# Reading a minibinder interface with an ISLre2 family transposase

The target is an ISLre2 family transposase from Ligilactobacillus salivarius, and the sequence used here may be just one domain of it. The site combines a largely hydrophobic helical surface with neighbouring strand and loop segments. A 94-residue minibinder meets it with two helices.

Target sequence: MIDQMERKLVNLAFSSKTNIEFEEKMTEIIYQEISKVVSRVFEEIDNQLVTNTKAKGYEIERRDNRIIQFLFGDVEFSRRLYKKGKSSLYALDDYLGFEARVRYSQQ

Starting binder: SEDDEIIRSAARVAARLAEAAAELFRREGNVSEADIRFLARLFAFVAVSFVFRRVRRRGGFGGSRRRERRLRRRAFRAARRVARNILRKKLRNS

Predicted starting complex, target first:
């Protein structure tokens, strides 16, 4: 993980024409790699929640994408929507405490 | 106390992230101590970001930025320690 990121940054240093170009592209590479890790972890939690969520009487309806903004960048991930009668649930969002209709951009 | 609850919430979220990461990365088989330290910091940052945004949106911290910064630092250290311990236990025993 860190070694792969180091290789990408070394290649960027050899290909960048200016210090400003290097810093901008380095930041982009780092944030993209961080976002991928967080996304993979979120999706793994979603996978692990299936058994317990079904035990509560929910059935999987579909997968929906969500984007959550962090200071390091946007994290996009896919997780399951469940239904139980007229109730619906994104088990991952409930488990981690994501608010259903929050916009994260306004400081 | 309310501060202790906020710290425990951040640590809980970081623990959940670390547990899932351990399962994901166990199969890769080359997770170094440097990787563990990096992931623990990352998961602590994510956890604190979620918990503190929620608390602030609901009017927490009494409007005090100084109190929020001090509490954020405490929560980060606690969350990082919990995440690191979980990752070490689960990835270095593989």
């Amino acid at each position: 993980m860190i070694d792969q990121m180091e290789r990408k940054l070394v290649n960027l240093a050899f290909s960048s024409k200016t210090n400003i170009e290097f810093e901008e592209k380095m930041t982009e590479i780092i944030y993209q790699e961080i976002s991928k890790v967080v996304s993979r972890v979120f999706e793994e939690i979603d996978n692990q929640l299936v058994t317990n969520t079904k035990a509560k009487g929910y059935e999987i309806e579909r997968r929906d994408n969500r984007i959550i903004q962090f200071l390091f960048g946007d994290v996009e991930f896919s997780r399951r929507l469940y239904k139980k009668g007229k109730s619906s649930l994104y088990a991952l969002d409930d488990y981690l405490g994501f608010e259903a209709r929050v916009r994260y951009s306004q400081q | 106390s309310e501060d202790d609850e906020i710290i425990r919430s951040a640590a809980r979220v970081a623990a959940r992230l670390a547990e899932a990461a351990a399962e994901l990365f166990r199969r890769e088989g080359n997770v170094s101590e440097a990787d563990i330290r990096f992931l623990a910091r990352l998961f602590a940052f994510v956890a604190v970001s979620f918990v503190f945004r929620r608390v602030r949106r609901r009017g927490g911290f009494g409007g005090s930025r100084r109190r929020e910064r001090r509490l954020r630092r405490r929560a980060f250290r606690a969350a990082r320690r919990v995440a690191r311990n979980i990752l070490r236990k689960k990835l270095r025993n593989s």

Every structure and binding effect here is computed, and none is measured. Each step makes substitutions in the reference, the best binder so far, and compares the variant with it. We begin with the starting binder as the reference.

## 1. L17->G/E23->Y/L39->Y

In binder helix 1, L17 rests on the target's V41 and F42, while E23 grazes its E44 and Q48. L39, in helix 2, touches target M1.

The predicted interface after these substitutions is much less stable, and no reliable bound arrangement emerges. Glycine removes a hydrophobic side chain and tends to loosen a helix, but either tyrosine could share the blame.

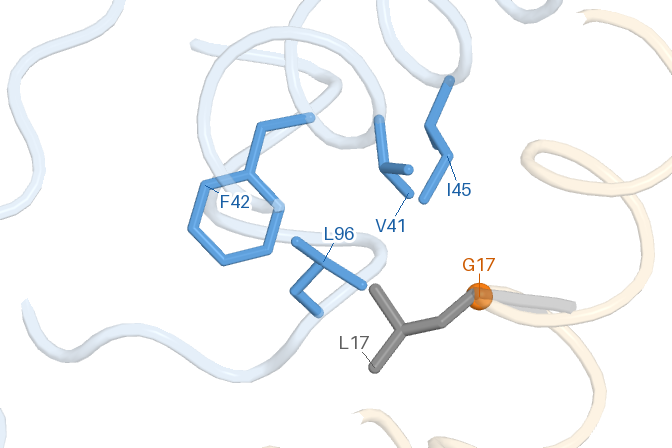
L17->G beside target V41, F42, I45 and L96, with the old side chain gray, the new one orange and target residues blue. These views use one predicted model apiece and draw its polar contacts as dashes; the text goes by what most predictions agree on, which may be fewer bonds.

## 2. L24->A

L24, in helix 1, lies across the target's R40, V41 and E44.

The complex with this variant is predicted to bind far less tightly than the reference. A24 touches target E44 and makes a backbone hydrogen bond with R40, but no longer reaches V41. Binder R53 also loses its hydrogen bond to the backbone of target Q69. Alanine is probably too short to cover this surface.

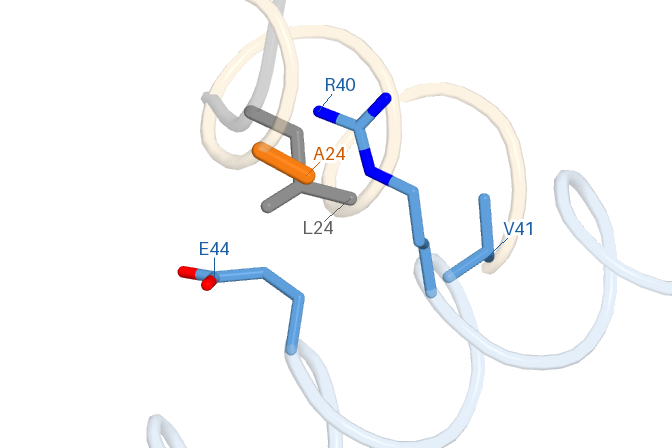
L24->A with target R40, V41 and E44.

## 3. R58->K

R58, in helix 2, makes only glancing contact with target E99.

This substitution yields a binder expected to grip about as firmly as the reference. K58 has no lasting contact, and binder R16 loses one hydrogen bond to target Y95. Exchanging positive residues at the rim seems to matter little, and R58 stays.

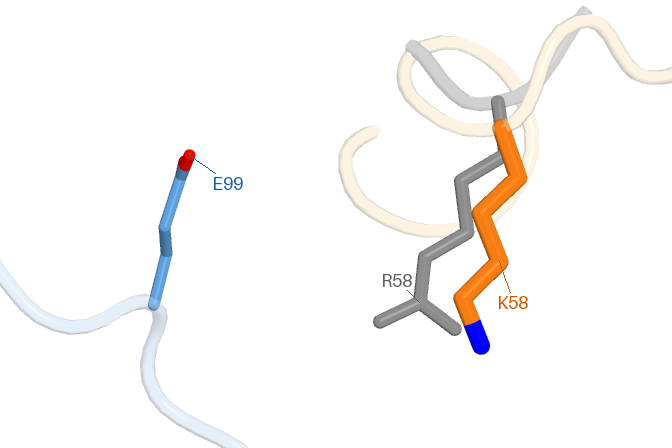
R58->K near target E99.

## 4. V13->T/L17->F

Both positions lie in helix 1. V13 brushes target L96, and L17 sits on target V41 and F42.

As a result of the pair, predicted affinity decreases. T13 makes no steady contact, while F17 keeps the leucine's partners and adds target I45 and L96. More contact need not mean a better fit: the ring may crowd the site, or threonine may weaken the helix.

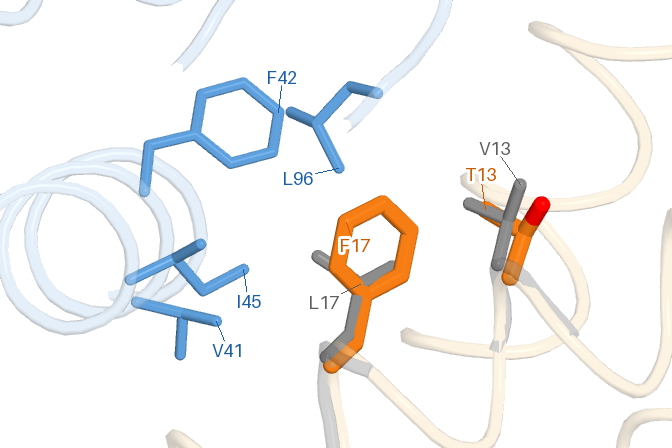
V13->T/L17->F with target V41, F42, I45 and L96.

## 5. A20->E/F50->I/R53->L

A20, in helix 1, meets target E44 and I45. In helix 2, F50 nestles among target F42, I68, F70 and F98, while R53 hydrogen-bonds to the backbone of Q69 and leans on Y104.

Introduced together, these substitutions are a large predicted setback, and the variant cannot be placed with confidence. A glutamate beside target E44 may be repelled, although the other changes could also contribute.

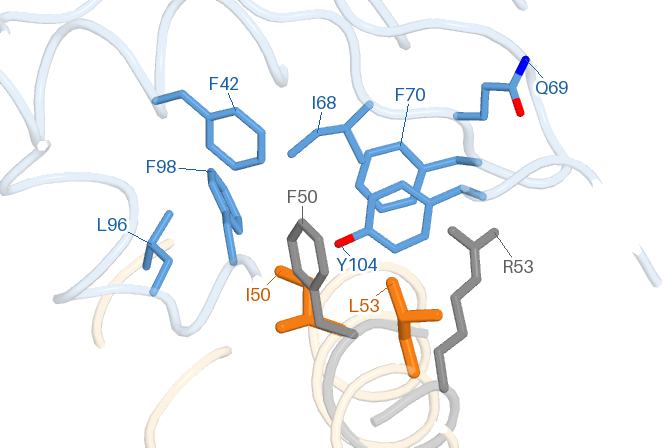
F50->I/R53->L overlaid on the earlier design's pose, with target F42, I68, Q69, F70, F98 and Y104.

## 6. E23->D

E23 sits in helix 1, just within reach of target E44 and Q48.

The modelled interface after this substitution is more stable. D23 hydrogen-bonds to target Q48, and binder R27 gains a salt bridge with target E44, though binder R53 releases the Q69 backbone. The charge is unchanged, so the likely cause is geometry, with the shorter side chain placing its carboxylate better. This variant becomes the reference.

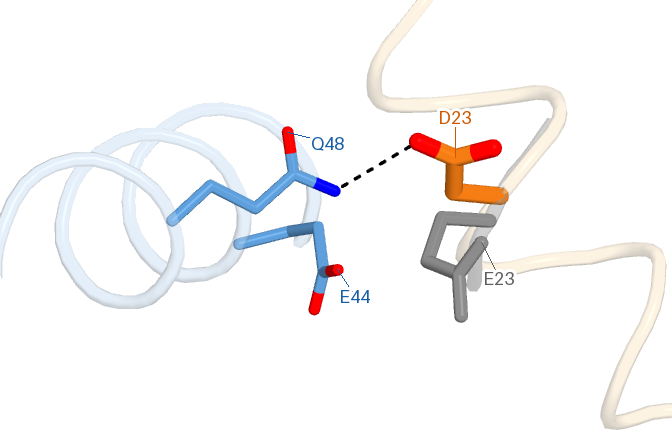
E23->D with target E44 and Q48.

## 7. R27->Y/D35->Q

R27, in helix 1, forms the salt bridge with target E44. D35, in helix 2, touches target I2 and hydrogen-bonds to its backbone.

The complex with this variant is predicted to bind less tightly. Y27 finds no steady partner, and Q35 touches I2 without the hydrogen bond. The salt bridge from binder E28 to target R40 also disappears, as does the contact of binder L39 with target M1. These losses plausibly add up.

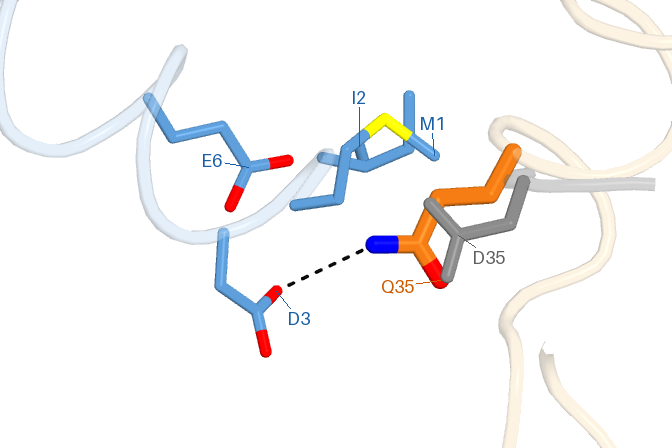
D35->Q with target M1, I2, D3 and E6.

## 8. A21->I

A21, in helix 1, lies close to target V41 but scarcely touches it.

The substitution yields a binder with a far weaker predicted grip and no dependable pose. Light contact does not imply spare room: a branched side chain here probably collides with the target or disturbs the binder's own packing.

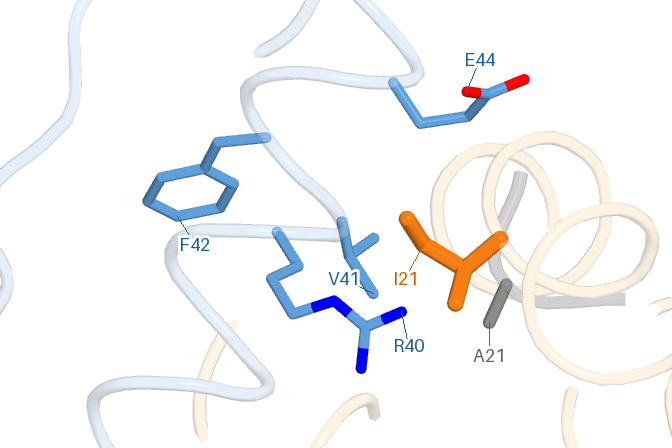
A21->I overlaid on the earlier design's pose, with target R40, V41, F42 and E44.

## 9. R53->V/R54->Q

In helix 2 of the current reference, R53 skims target V102, Y104 and S105, and R54 lies against target E99.

With both replaced, computed affinity falls sharply, and the bound arrangement is uncertain. The light contacts alone do not explain this. Loss of positive charge near E99 may contribute, as may valine's poor fit in helices.

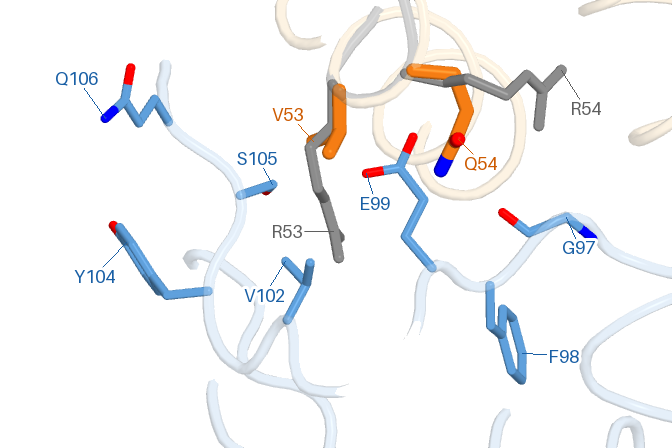
R53->V/R54->Q overlaid on the earlier design's pose, with target E99, V102, Y104 and S105.

## 10. A20->M/R57->Q

A20 now touches target I45. R57, in helix 2, forms a salt bridge with target E99 and contacts V102.

Introduced into this binder, the pair is a major setback for predicted binding, leaving no trustworthy pose. Methionine may be too large for the space, and glutamine cannot form the salt bridge. We cannot separate the two effects.

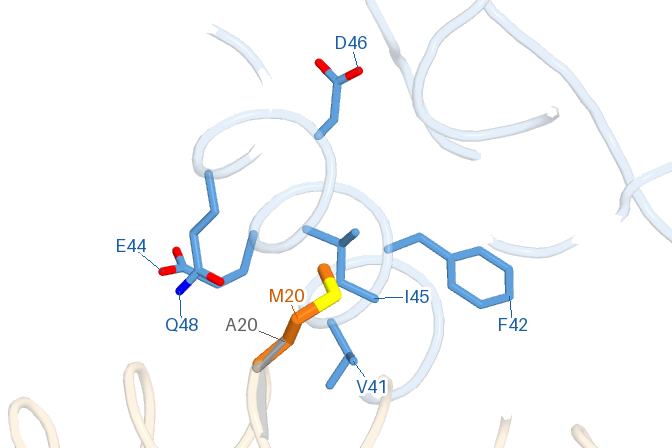
A20->M overlaid on the earlier design's pose, with target V41, E44, I45 and Q48.

## 11. F38->M/F50->D/R53->I

All three lie in helix 2. F38 covers target M1, I2 and I34. F50 sits among target F42, I68, F70 and F98, and R53 passes lightly over V102, Y104 and S105.

The interface afterwards is predicted to be much less stable. M38 retains only target I2, D50 only F98, and I53 rests on Y104. Hydrophobic coverage shrinks in two places, and a carboxylate in an oily pocket probably adds a cost for shedding water.

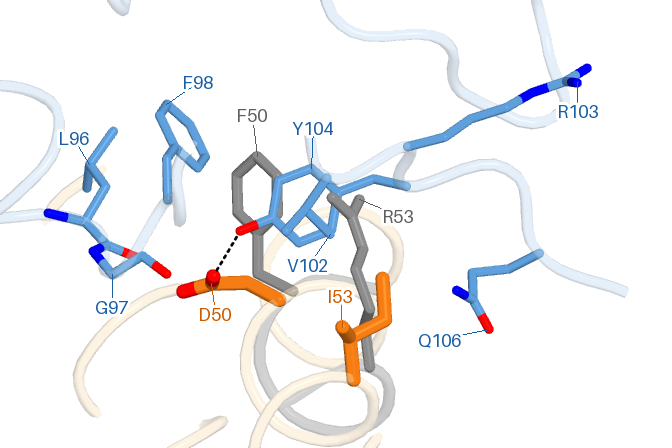
F50->D/R53->I with target L96, F98, V102 and Y104.

## 12. A20->S/D23->A/L39->Y

A20 touches target I45, D23 hydrogen-bonds to target Q48, and L39 contacts target M1.

The modelled complex binds far less tightly than the reference. S20 still meets I45, but A23 cannot make the hydrogen bond. Y39 now contacts target I2 and V37 and hydrogen-bonds to the I2 backbone. Losing the Q48 bond may explain part of the drop, and a polar serine or bulky tyrosine may fit poorly.

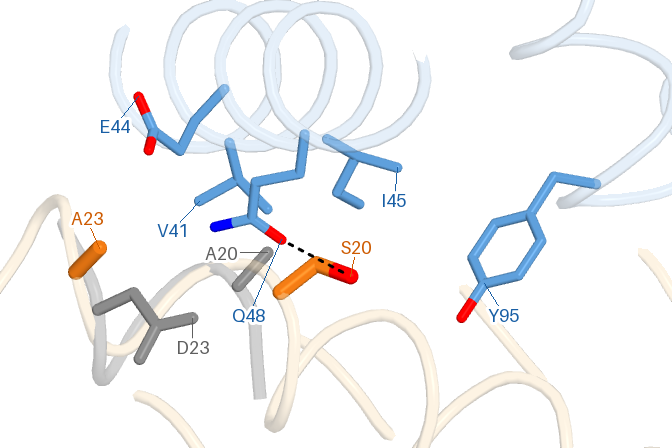
A20->S/D23->A with target E44, I45 and Q48.

## 13. R16->K/A34->R

R16, in helix 1, lies against target Y95 and hydrogen-bonds to its backbone. A34, in helix 2, only just reaches target I2.

The pair yields a binder predicted to grip more firmly. K16 keeps both interactions and adds contact with target L96. R34 rests against target I2 and forms salt bridges with D3 and E6. Each offers a carbon chain for hydrophobic neighbours and a polar tip, so either could account for the gain. Both enter the reference.

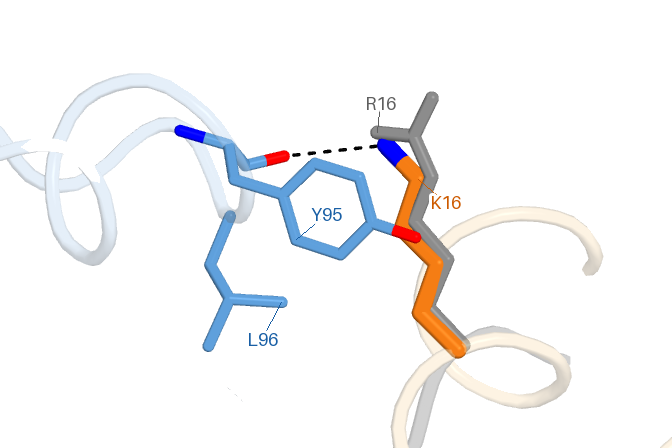
R16->K with target Y95 and L96.

## 14. F45->E/S49->H/F50->L

Along helix 2, F45 contacts target L71 and F72, S49 meets F70, and F50 touches F42, I68, F70 and F98.

As a result of these substitutions, predicted affinity increases. E45 only grazes its neighbours, and L50 keeps just F70 and F98. H49 stays against F70 and adds a hydrogen bond to the backbone of target Q69, while binder D35 loses a contact with target M1. The new bond, or an easier fit with less bulk, may outweigh the lost packing. None of the three is isolated, and all are carried forward.

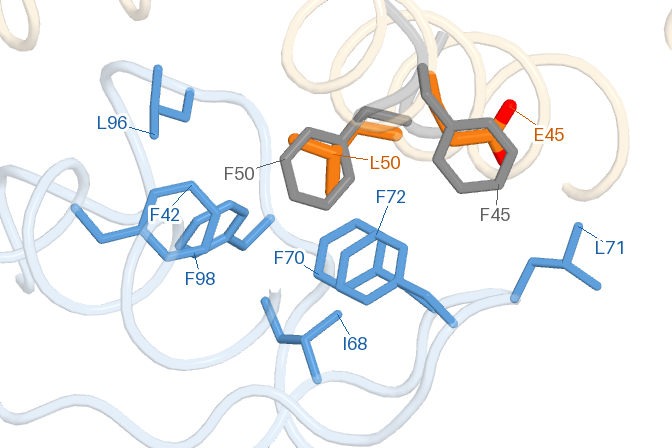
F45->E/F50->L with target F42, F70, L71, F72 and F98.

## 15. A21->R/V46->F

A21 lies just beside target V41. V46, in helix 2, is surrounded by target V38, F42, F70 and F72.

Introduced into this binder, the pair is a severe predicted setback, with no convincing bound structure. Both substitutions add bulk where space seems scarce, which agrees with step 8 for position 21.

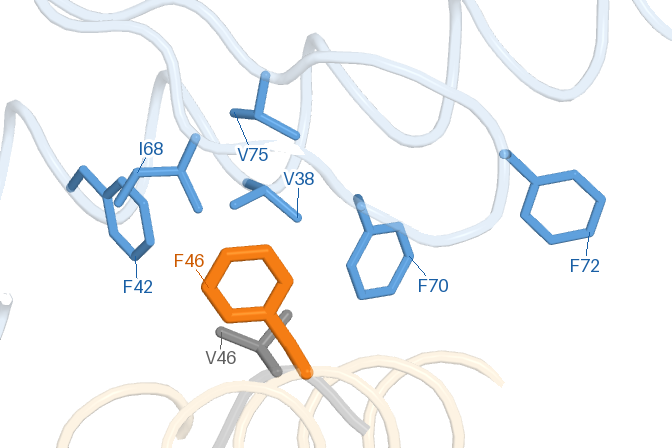
V46->F with target V38, F42, F70 and F72.

## 16. L17->W/E28->T/F43->H

In helix 1, L17 contacts target V41 and F42, and E28 forms a salt bridge with target R40. F43, in helix 2, also rests on V41.

The computed interface is far less stable, and its geometry is unresolved. Tryptophan may crowd the site, threonine gives up the charge pair, and histidine brings polarity to a hydrophobic contact. Any of these could be responsible.

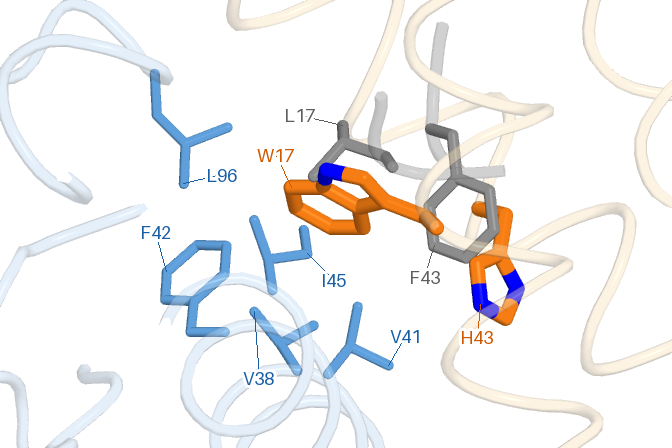
L17->W/F43->H with target V38, V41, F42 and I45.

## 17. F38->I/L50->Y/R53->H

F38 covers target M1, I2 and I34, and L50 touches target F70 and F98. R53 now has no persistent target contact.

This complex is expected to bind much less tightly than the reference. Neither I38 nor H53 engages the target. Y50 adds target I68 and binder D35 gains contact with target I2, but binder H49 loses its bond to Q69. As in step 11, removing the ring at position 38 may be costly, and the tyrosine may displace its neighbour.

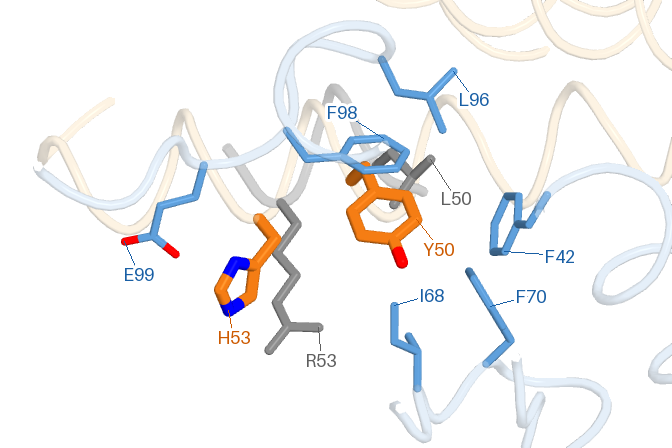
L50->Y/R53->H with target I68, F70, F98 and E99.

## 18. L24->K/V46->L

L24 now lies against target R40, and V46 sits among target V38, F42, F70 and F72.

The pair yields a binder with a weaker predicted grip. K24 contacts target R40 and E44 but brings its positive charge close to that of R40. L46 loses F42. Nearby, binder L17 trades target V41 for L96, binder L42 loses target V37 and F72, and binder D35 picks up target M1. Repulsion and a shifted hydrophobic core are both plausible causes.

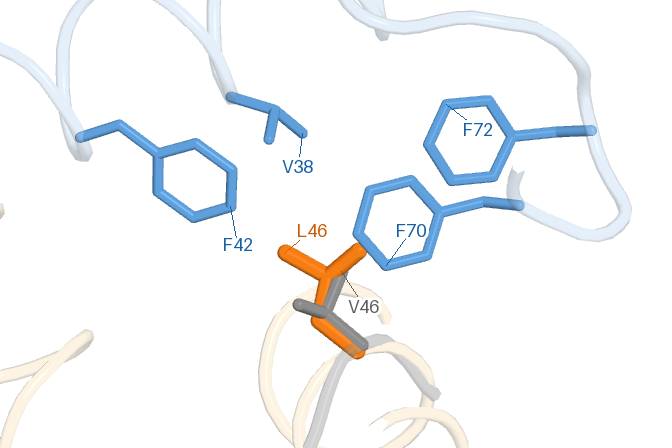
V46->L with target V38, F42, F70 and F72.

## 19. R34->Q

R34 rests on target I2 and, in this reference, forms a salt bridge with E6.

After the substitution, predicted affinity roughly holds. Q34 has no salt bridge and only brushes I2, while binder D35 gains contact there. The bridge therefore seems dispensable, which cautions against crediting it for step 13. The reference keeps R34.

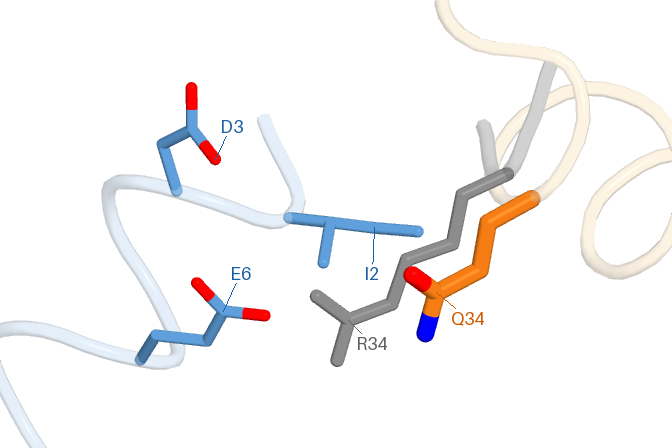
R34->Q with target I2, D3 and E6.

## What this target wants

The best design comes from step 14 and carries R16->K/E23->D/A34->R/F45->E/S49->H/F50->L. It is predicted to bind far better than the starting binder, with a confidently modelled interface.

Final binder: SEDDEIIRSAARVAAKLAEAAADLFRREGNVSERDIRFLARLFAEVAVHLVFRRVRRRGGFGGSRRRERRLRRRAFRAARRVARNILRKKLRNS

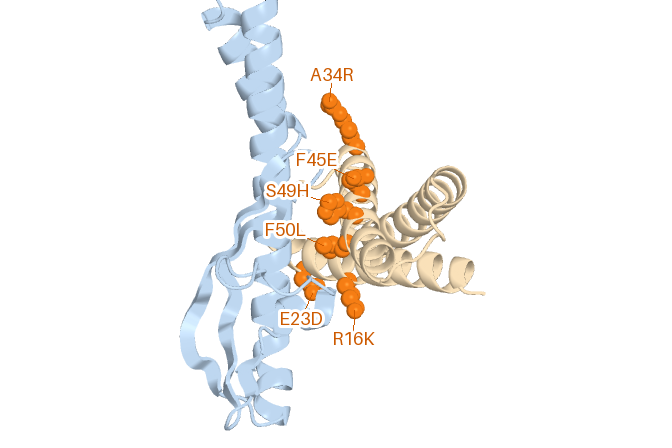
The whole final complex, with the target pale blue, the binder pale orange and the side chains that differ from the start as orange spheres.

The predictions favor a closely fitted hydrophobic core. Binder L17 and F43 cover target V41, while L42, V46 and L50 follow the surface formed by target V38, F42, F70, F72 and F98. Binder F38 lays its ring over target M1, I2 and I34. Alanine is favored at binder positions 20 and 21, and leucine at 24. The evidence is most direct for 21 and 24, where single substitutions were tested.

Around that core, the predictions favor well-placed polar groups. Binder K16, D35 and H49 hydrogen-bond to the target backbone at Y95, I2 and Q69, and the short acid D23 reaches target Q48. Binder R27, E28 and R57 pair with the opposite charges of target E44, R40 and E99. Binder positions 34 and 58 tolerate the polar replacements tried.

The predictions argue against added bulk at binder position 21 and against trimming 24 to alanine. Less certainly, because these changes came in combinations, they disfavor larger residues at 17, 20 and 46, loss of the ring at 38, an acid at 50, a positive charge beside target R40, and removal of the arginines facing target E99.